Minibinder mutants against a DUF192 domain protein

The target is a DUF192 domain-containing protein from an Actinomycetes bacterium.

Target sequence: MTPSVVLEPGGVVLATRVRRARTLRERTRGLVGAPELVPGECLWIERPAHSLPGDAVHTFGMRYAVDVLFCDRDGGVRHVIHGLRPGRVSRFVPGARYVLELPAGTLDNDLAPGGRIIID

Starting binder sequence: MSILDRAFDVIHEVVKNDPKVDAKFAKALQGIVAKEPFMTKKELNKALGPVLKAAYAYAKKNGSKYTNDVLDLIKEVQ

All structures and binding effects described here are computed predictions, not measurements.

Mutant 1. Ile11Leu and Ala26Pro give what is expected to be a much weaker binder than the starting design, which serves as the baseline. Binder Ile11, in helix 1, rests against target Leu24, while Ala26, in helix 2, only grazes target Leu24 and Thr28. The mutant has no reliable pose. Proline lacks a backbone NH and may distort helix 2, though the change at position 11 could also contribute.

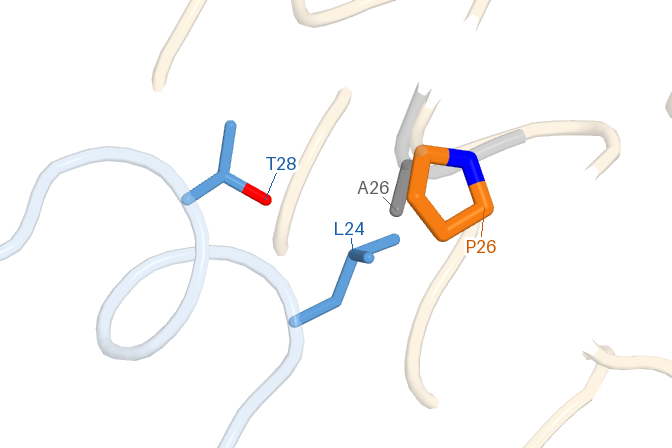
Ala26Pro overlaid on the baseline pose near target Leu24 and Thr28, with the old side chain in gray, the new one in orange and target residues in blue. Throughout, dashed lines are the polar contacts of just the one model drawn; a bond that most other predictions lack is treated as absent in the text.

Mutant 2. With Met1Phe, Asp9Ser and Glu36Arg, the modelled interaction gets far weaker. In the baseline, binder Met1 brushes target Arg25, Asp9 forms a salt bridge with that arginine, and Glu36 forms one with target Arg29. The mutant cannot be placed with confidence. Removing both acids, and putting a positive charge where one faced an arginine, probably spoils the charge match.

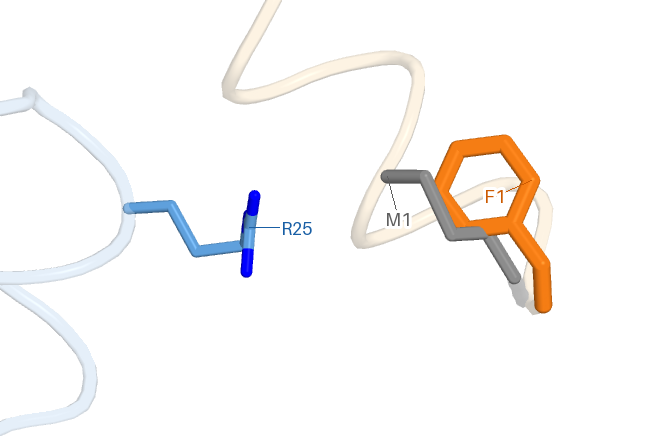
Met1Phe overlaid on the baseline pose, beside target Arg25.

Mutant 3. The combination of Phe8Leu, His12Glu and Asp22Leu ranks worse. Binder Leu8 still lies against target Leu24 and Arg25 but no longer reaches Thr28, and Glu12 keeps the histidine's contacts, including a hydrogen bond to the backbone of target Leu24. Leu22 gives up the aspartate's salt bridge with target Arg27 and its contact with Pro48. Binder Val33 gains target Thr28, while binder Ile11 and Pro19 lose their contacts. The lost bridge is a plausible cost, but no mutation is isolated.

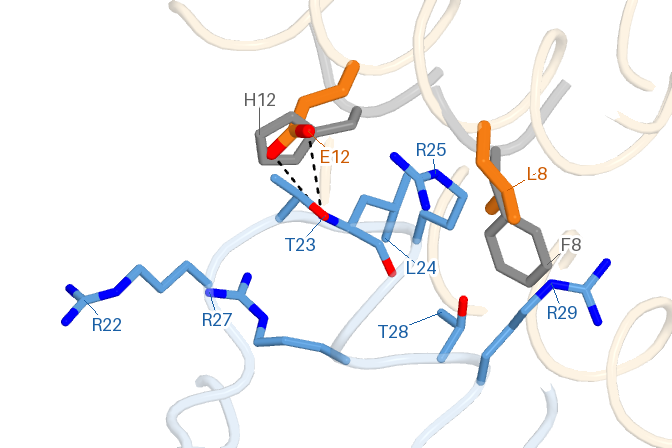
His12Glu and Phe8Leu, with target Thr23, Leu24, Arg25 and Thr28.

Mutant 4. Leu4Gln, Phe8Tyr and Ala26Gly make the design much less likely to bind, by the model. Binder Leu4 and Ala26 make only glancing contact in the baseline, whereas Phe8 sits against target Leu24, Arg25 and Thr28. No dependable pose emerges for the mutant. The tyrosine hydroxyl may fit poorly in that close packing, and glycine may loosen helix 2.

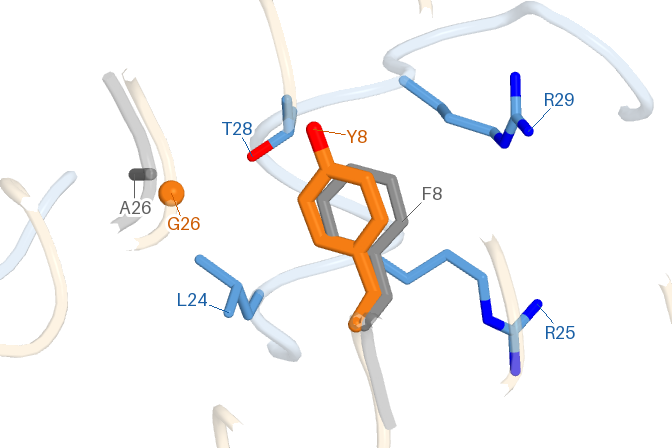
Phe8Tyr and Ala26Gly overlaid on the baseline pose, near target Leu24, Arg25, Thr28 and Arg29.

Mutant 5. Together, Asp9Gln, His12Trp and Val33Asn are expected to hurt badly. Binder Asp9 pairs with target Arg25, His12 touches target Thr23 and hydrogen-bonds to the Leu24 backbone, and Val33 skims target Thr28, Arg29 and His58. The model finds no convincing placement for the mutant. Glutamine cannot form the salt bridge, and tryptophan may be too large so near the target's backbone.

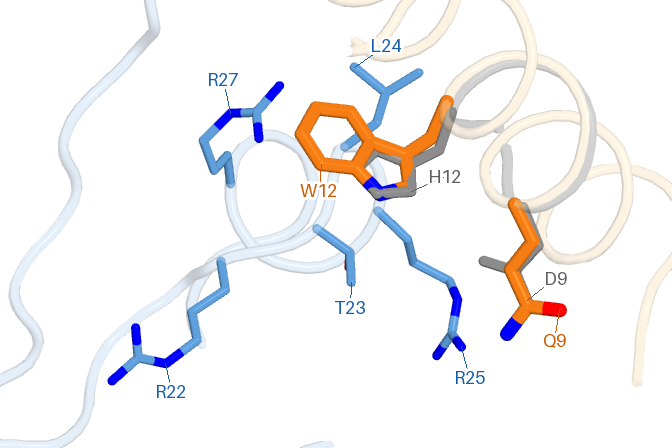
His12Trp and Asp9Gln overlaid on the baseline pose, near target Thr23, Leu24 and Arg25.

Mutant 6. The mutant carrying Phe8Leu, His12Asp and Asp72Asn ranks better and becomes the baseline. Binder Leu8 keeps target Leu24 and Arg25 but drops Thr28, which binder Val33 picks up. Asp12 retains the histidine's contacts, and its short acidic side chain may suit the exposed backbone NH at the start of the target's helix. Position 72, in helix 4, has no lasting contact either way. Binder Gln30 trades target His58 for a hydrogen bond to the Ala56 backbone, binder Phe38 gains target Phe60, and binder Pro19 loses target Pro48. Mutant 3 also has Leu8, so that mutation alone does not decide the result.

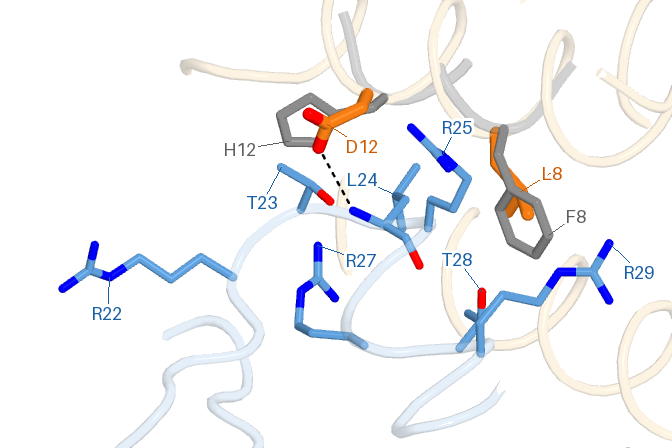
Phe8Leu and His12Asp, with target Thr23, Leu24, Arg25 and Thr28.

Mutant 7. Leu8Asp, Leu29Arg and Phe38Val produce a design expected to be a far weaker binder. In the baseline, binder Leu8 covers target Leu24 and Arg25, Leu29 grazes target Leu24, and the loop residue Phe38 meets target Phe60. The mutant's pose is unresolved. Placing charges beside a hydrophobic leucine is probably costly, and valine offers less surface to the target's aromatic ring.

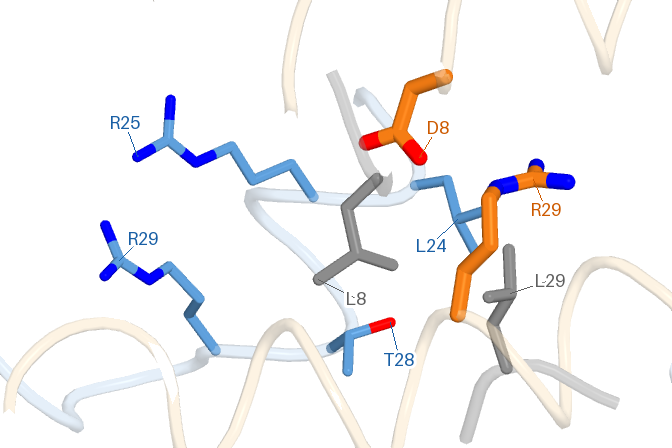
Leu8Asp and Leu29Arg, with target Leu24, Arg25, Thr28 and Arg29.

Mutant 8. With Asn17Asp, Ala26Glu and Ala34Met, the modelled interaction gets stronger, and all three are carried forward. Where alanine hardly reached the target, binder Glu26 lies against target Leu24 and forms salt bridges with Arg27 and Arg47. Binder Met34 keeps target His58 and extends to Val89, while loop position 17 stays out of contact. Binder Ala23 gains target Ala49, and binder Gln30 exchanges its hydrogen bond for contact with target Thr28. The new bridges are the likeliest source of the gain, though methionine may share in it.

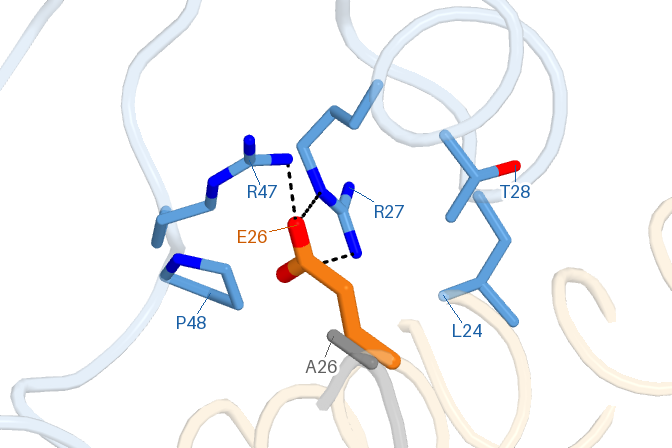
Ala26Glu, with target Leu24, Arg27, Thr28, Arg47 and Pro48.

Mutant 9. Asp12Glu and Phe25Met leave the design less likely to bind, by the model. Binder Glu12 makes the same contacts as aspartate with target Thr23 and Leu24, and binder position 25 has no persistent contact before or after. Only the contact between binder Ala23 and target Ala49 disappears, which explains little. Glu12 also occurs in mutant 3, hinting that the shorter acid fits better, but replacing Phe25 could instead disturb the binder's own packing.

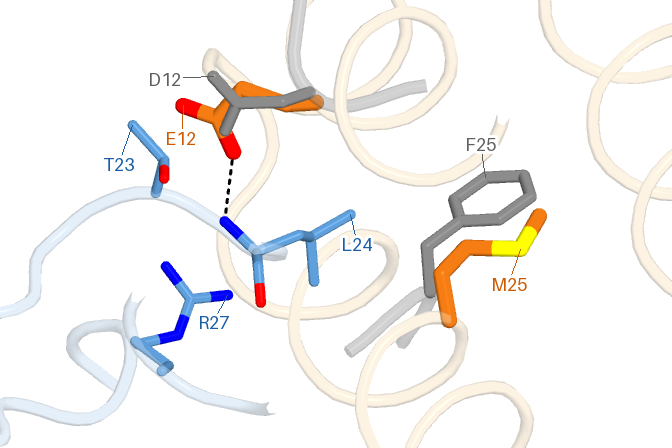
Asp12Glu and Phe25Met, with target Thr23, Leu24 and Arg27.

Mutant 10. Gln30Ser paired with Val33Gly is expected to hurt. Both original side chains, in helix 2, rest on target Thr28; serine scarcely reaches it and glycine loses it. Binder Asp22 and Ala23 also lose contact with target Pro48 and Ala49, respectively. New contacts form from binder Ser2 to target Arg29, binder Leu8 to target Thr28 and binder Met34 to target Phe60, but apparently do not make up for the smaller side chains.

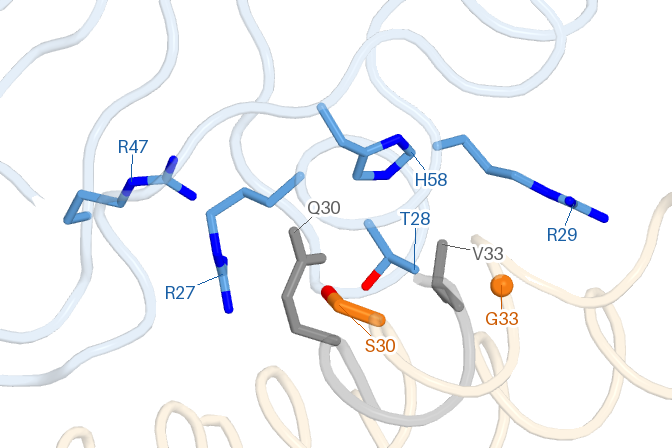
Gln30Ser and Val33Gly, with target Arg27, Thr28, Arg29 and His58.

Mutant 11. The set Leu8Tyr, Asp9Trp and Asp12Thr ranks far worse. These helix 1 positions supply the baseline's packing against target Leu24 and Arg25, a salt bridge to Arg25 and the hydrogen bond to the Leu24 backbone. The model cannot settle on a pose for the mutant. Crowding by the aromatic rings and loss of the acids are both plausible causes.

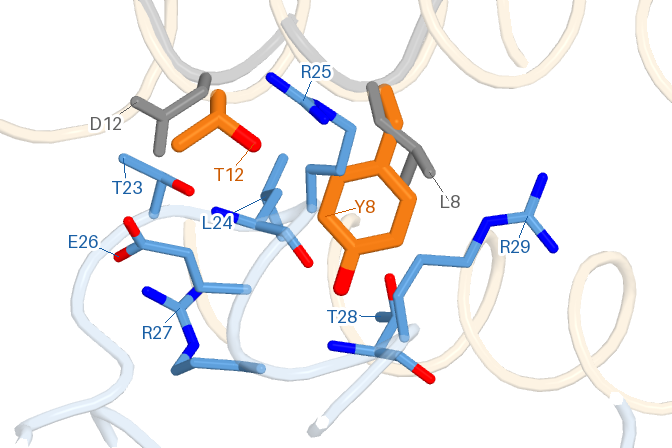
Leu8Tyr and Asp12Thr overlaid on the baseline pose, near target Thr23, Leu24, Arg25 and Thr28.

Mutant 12. Asp22Leu, Lys27Gln and Ala47Ser give what is expected to be a stronger binder, which becomes the baseline. Binder Leu22 keeps target Pro48 but loses the salt bridge to Arg27. Binder Lys27 only brushed target Ser51, whereas Gln27 settles against Leu52, and binder position 47, in helix 3, makes no regular contact. Binder Lys20 and Ala23 now meet target His50 and binder Glu26 reaches target Pro48, while contacts with target Thr23 and Ala49 go. Asp22Leu is also in mutant 3; it may be affordable here because binder Glu26 now pairs with target Arg27. Removing a lysine near this arginine-rich surface may help too.

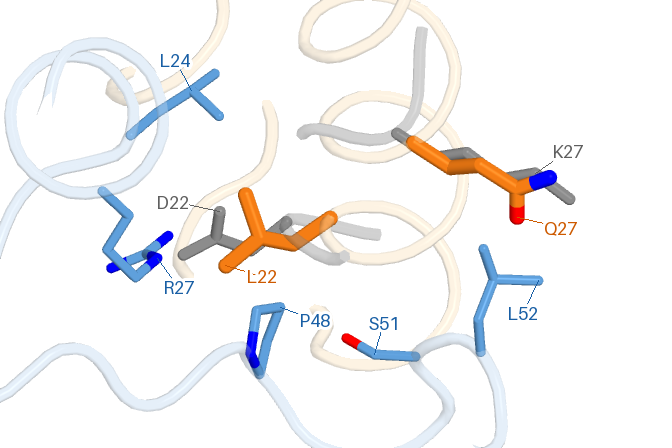
Asp22Leu and Lys27Gln, with target Arg27, Pro48, Ser51 and Leu52.

Mutant 13. After Leu8Phe, Leu22Lys and Glu26Tyr, the modelled interaction is much weaker. Baseline Leu8 contacts target Leu24 and Arg25, Leu22 contacts target Pro48, and Glu26 bridges target Arg27 and Arg47. The mutant has no trustworthy pose. The starting design accommodates Phe8, so suspicion falls more on losing the glutamate and adding a positive charge near those arginines.

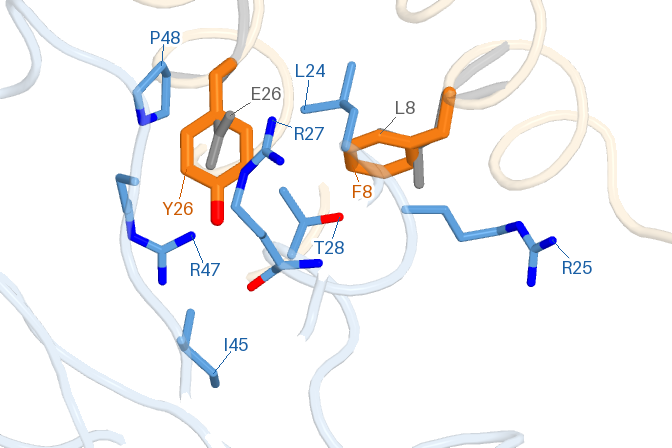
Glu26Tyr and Leu8Phe overlaid on the baseline pose, near target Leu24, Arg25, Arg27 and Arg47.

Mutant 14. Lys20Asp, Gln30Ser and Val33Ile together rank worse. Binder Asp20 largely withdraws from target His50 and Ser30 from target Thr28, while Ile33 matches valine's contacts with target Thr28 and His58. Binder Asp12 regains target Thr23, but binder Ala23 and Gln27 lose target His50 and Leu52, respectively. The shorter side chains at 20 and 30 may leave helix 2 less well seated.

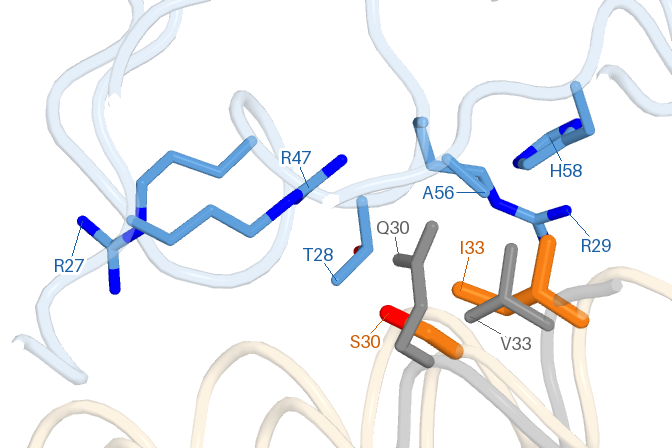
Val33Ile and Gln30Ser, with target Arg27, Thr28, Arg29 and His58.

Mutant 15. Asp5Glu, Leu22Ala and Phe38Tyr are expected to yield a weaker binder. Binder Glu5 preserves the contact with target Arg25 and the salt bridge to Arg29. Binder Ala22 still touches target Pro48, and Tyr38 still meets target Phe60, which binder Met34 now reaches as well. Every partner is retained, so the contacts do not account for the decline.

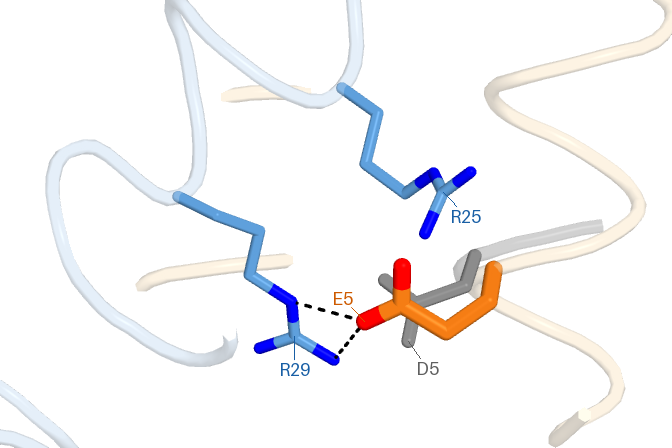
Asp5Glu, with target Arg25 and Arg29.

Mutant 16. With Asp5Ser, Ile11Met and Asp12Gly, the design is far less likely to bind, by the model. Binder Ser5 loses the salt bridge to target Arg29 and only skims Arg25. Binder Met11 and Gly12 merely graze target Leu24, and the hydrogen bond to its backbone is gone. Binder Asp9 loses its packing against target Arg25, and binder Leu22 and Glu26 leave target Pro48. Binder Leu8 and Val33 gain target Arg29, but loosening helix 1 at several points probably outweighs this.

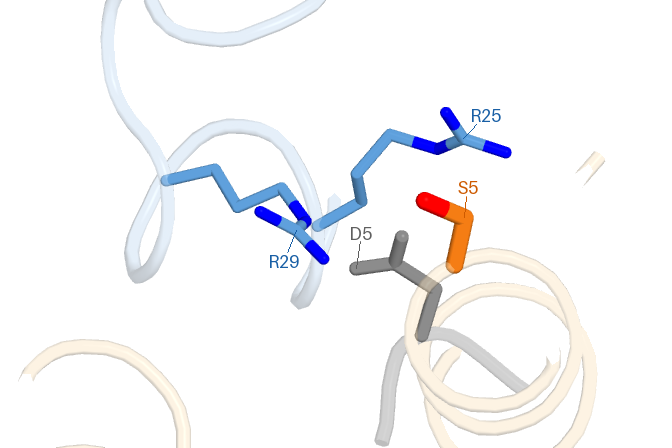
Asp5Ser, with target Arg25 and Arg29.

Mutant 17. Gln30Met and Asn45Arg are expected to help, and both enter the baseline. Binder Met30 rests on target Thr28 just as glutamine does, and binder position 45, in helix 3, has no sustained contact in either form. The contacts alone do not explain the gain. Methionine may offer a better nonpolar surface to the threonine's methyl group, or arginine may favor the binder's helix.

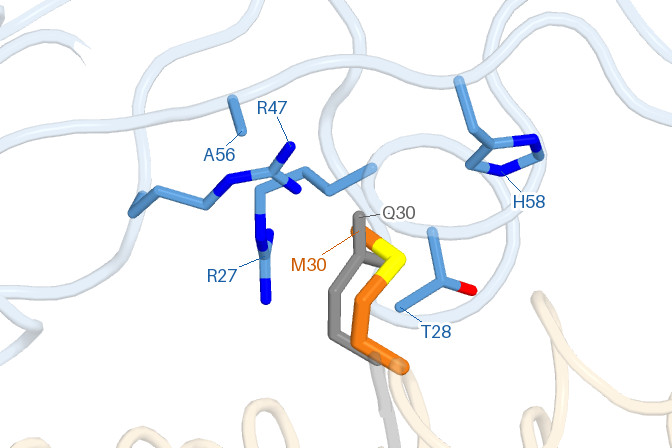
Gln30Met, with target Arg27, Thr28, Arg47 and His58.

Mutant 18. The design with Leu8Tyr, Glu26Trp and Phe38Met ranks much worse. In the baseline, binder Leu8 sits against target Leu24 and Arg25, Glu26 pairs with target Arg27 and Arg47, and Phe38 touches target Phe60. No credible pose is found for the mutant. Tryptophan cannot replace the salt bridges, and Tyr8 also accompanies an unresolved pose in mutants 4 and 11, so either could be responsible.

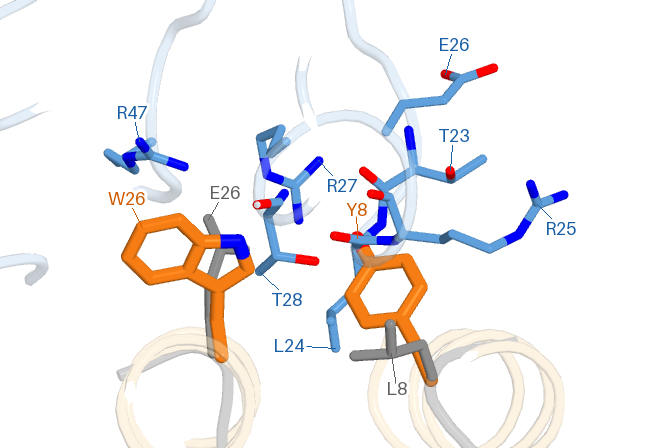
Glu26Trp and Leu8Tyr overlaid on the baseline pose, near target Leu24, Arg25, Arg27 and Arg47.

Mutant 19. Met1Glu, Asp18Asn and Met30Ser weaken the modelled interaction. Binder Glu1 replaces methionine's packing against target Arg25 with a salt bridge, while binder Asp9 loses its own packing there. Loop position 18 stays out of contact, and binder Ser30 hardly reaches target Thr28. As in mutants 10 and 14, serine may be too short at position 30, although it is never tested alone.

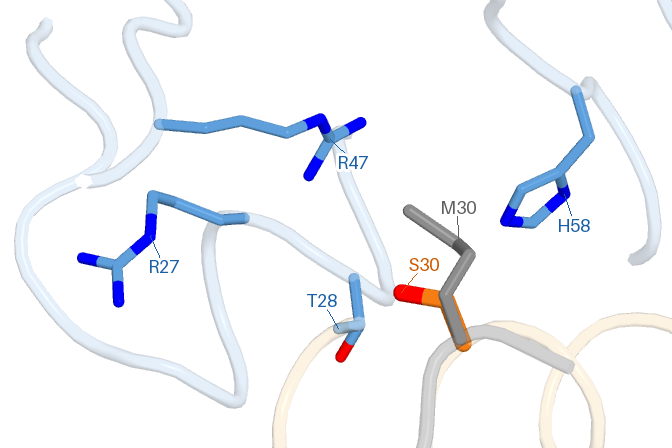
Met30Ser, with target Arg27, Thr28, Arg47 and His58.

The best design overall is mutant 17, which ranks far better than the start and has a confidently predicted interface. It carries Phe8Leu, His12Asp, Asn17Asp, Asp22Leu, Ala26Glu, Lys27Gln, Gln30Met, Ala34Met, Asn45Arg, Ala47Ser and Asp72Asn.

Final binder sequence: MSILDRALDVIDEVVKDDPKVLAKFEQALMGIVMKEPFMTKKELRKSLGPVLKAAYAYAKKNGSKYTNDVLNLIKEVQ

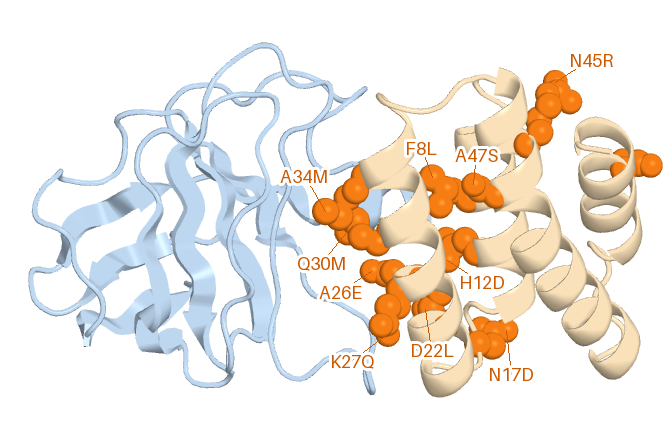
The whole final complex, with the target in pale blue, the binder in pale orange and side chains that differ from the start as orange spheres.

The predictions favor a binder that meets this target's arginines with acids and covers the nonpolar surface between them. Since mutations are always tested in groups, the preferences at single positions are inferences. Binder Asp5 and Glu36 pair with target Arg29, binder Asp9 with target Arg25, and binder Glu26 with target Arg27 and Arg47. At binder position 12, aspartate is favored for the hydrogen bond to the target's Leu24 backbone.

For packing, the model favors binder Leu8 and Ile11 against target Leu24, and a long side chain such as Met30, alongside Val33, against target Thr28. Binder Met34 reaches target His58 and Val89, and binder Pro37 and Phe38 meet target Phe60. Binder Lys20, Leu22, Ala23 and Gln27 cover the target loop from Pro48 to Leu52.

The predictions argue against removing the acids at binder positions 5, 9, 26 and 36, or adding positive charge opposite the target's arginines. They also disfavor tyrosine or aspartate at 8, proline, glycine or large aromatics at 26, and very small side chains at 30 and 33.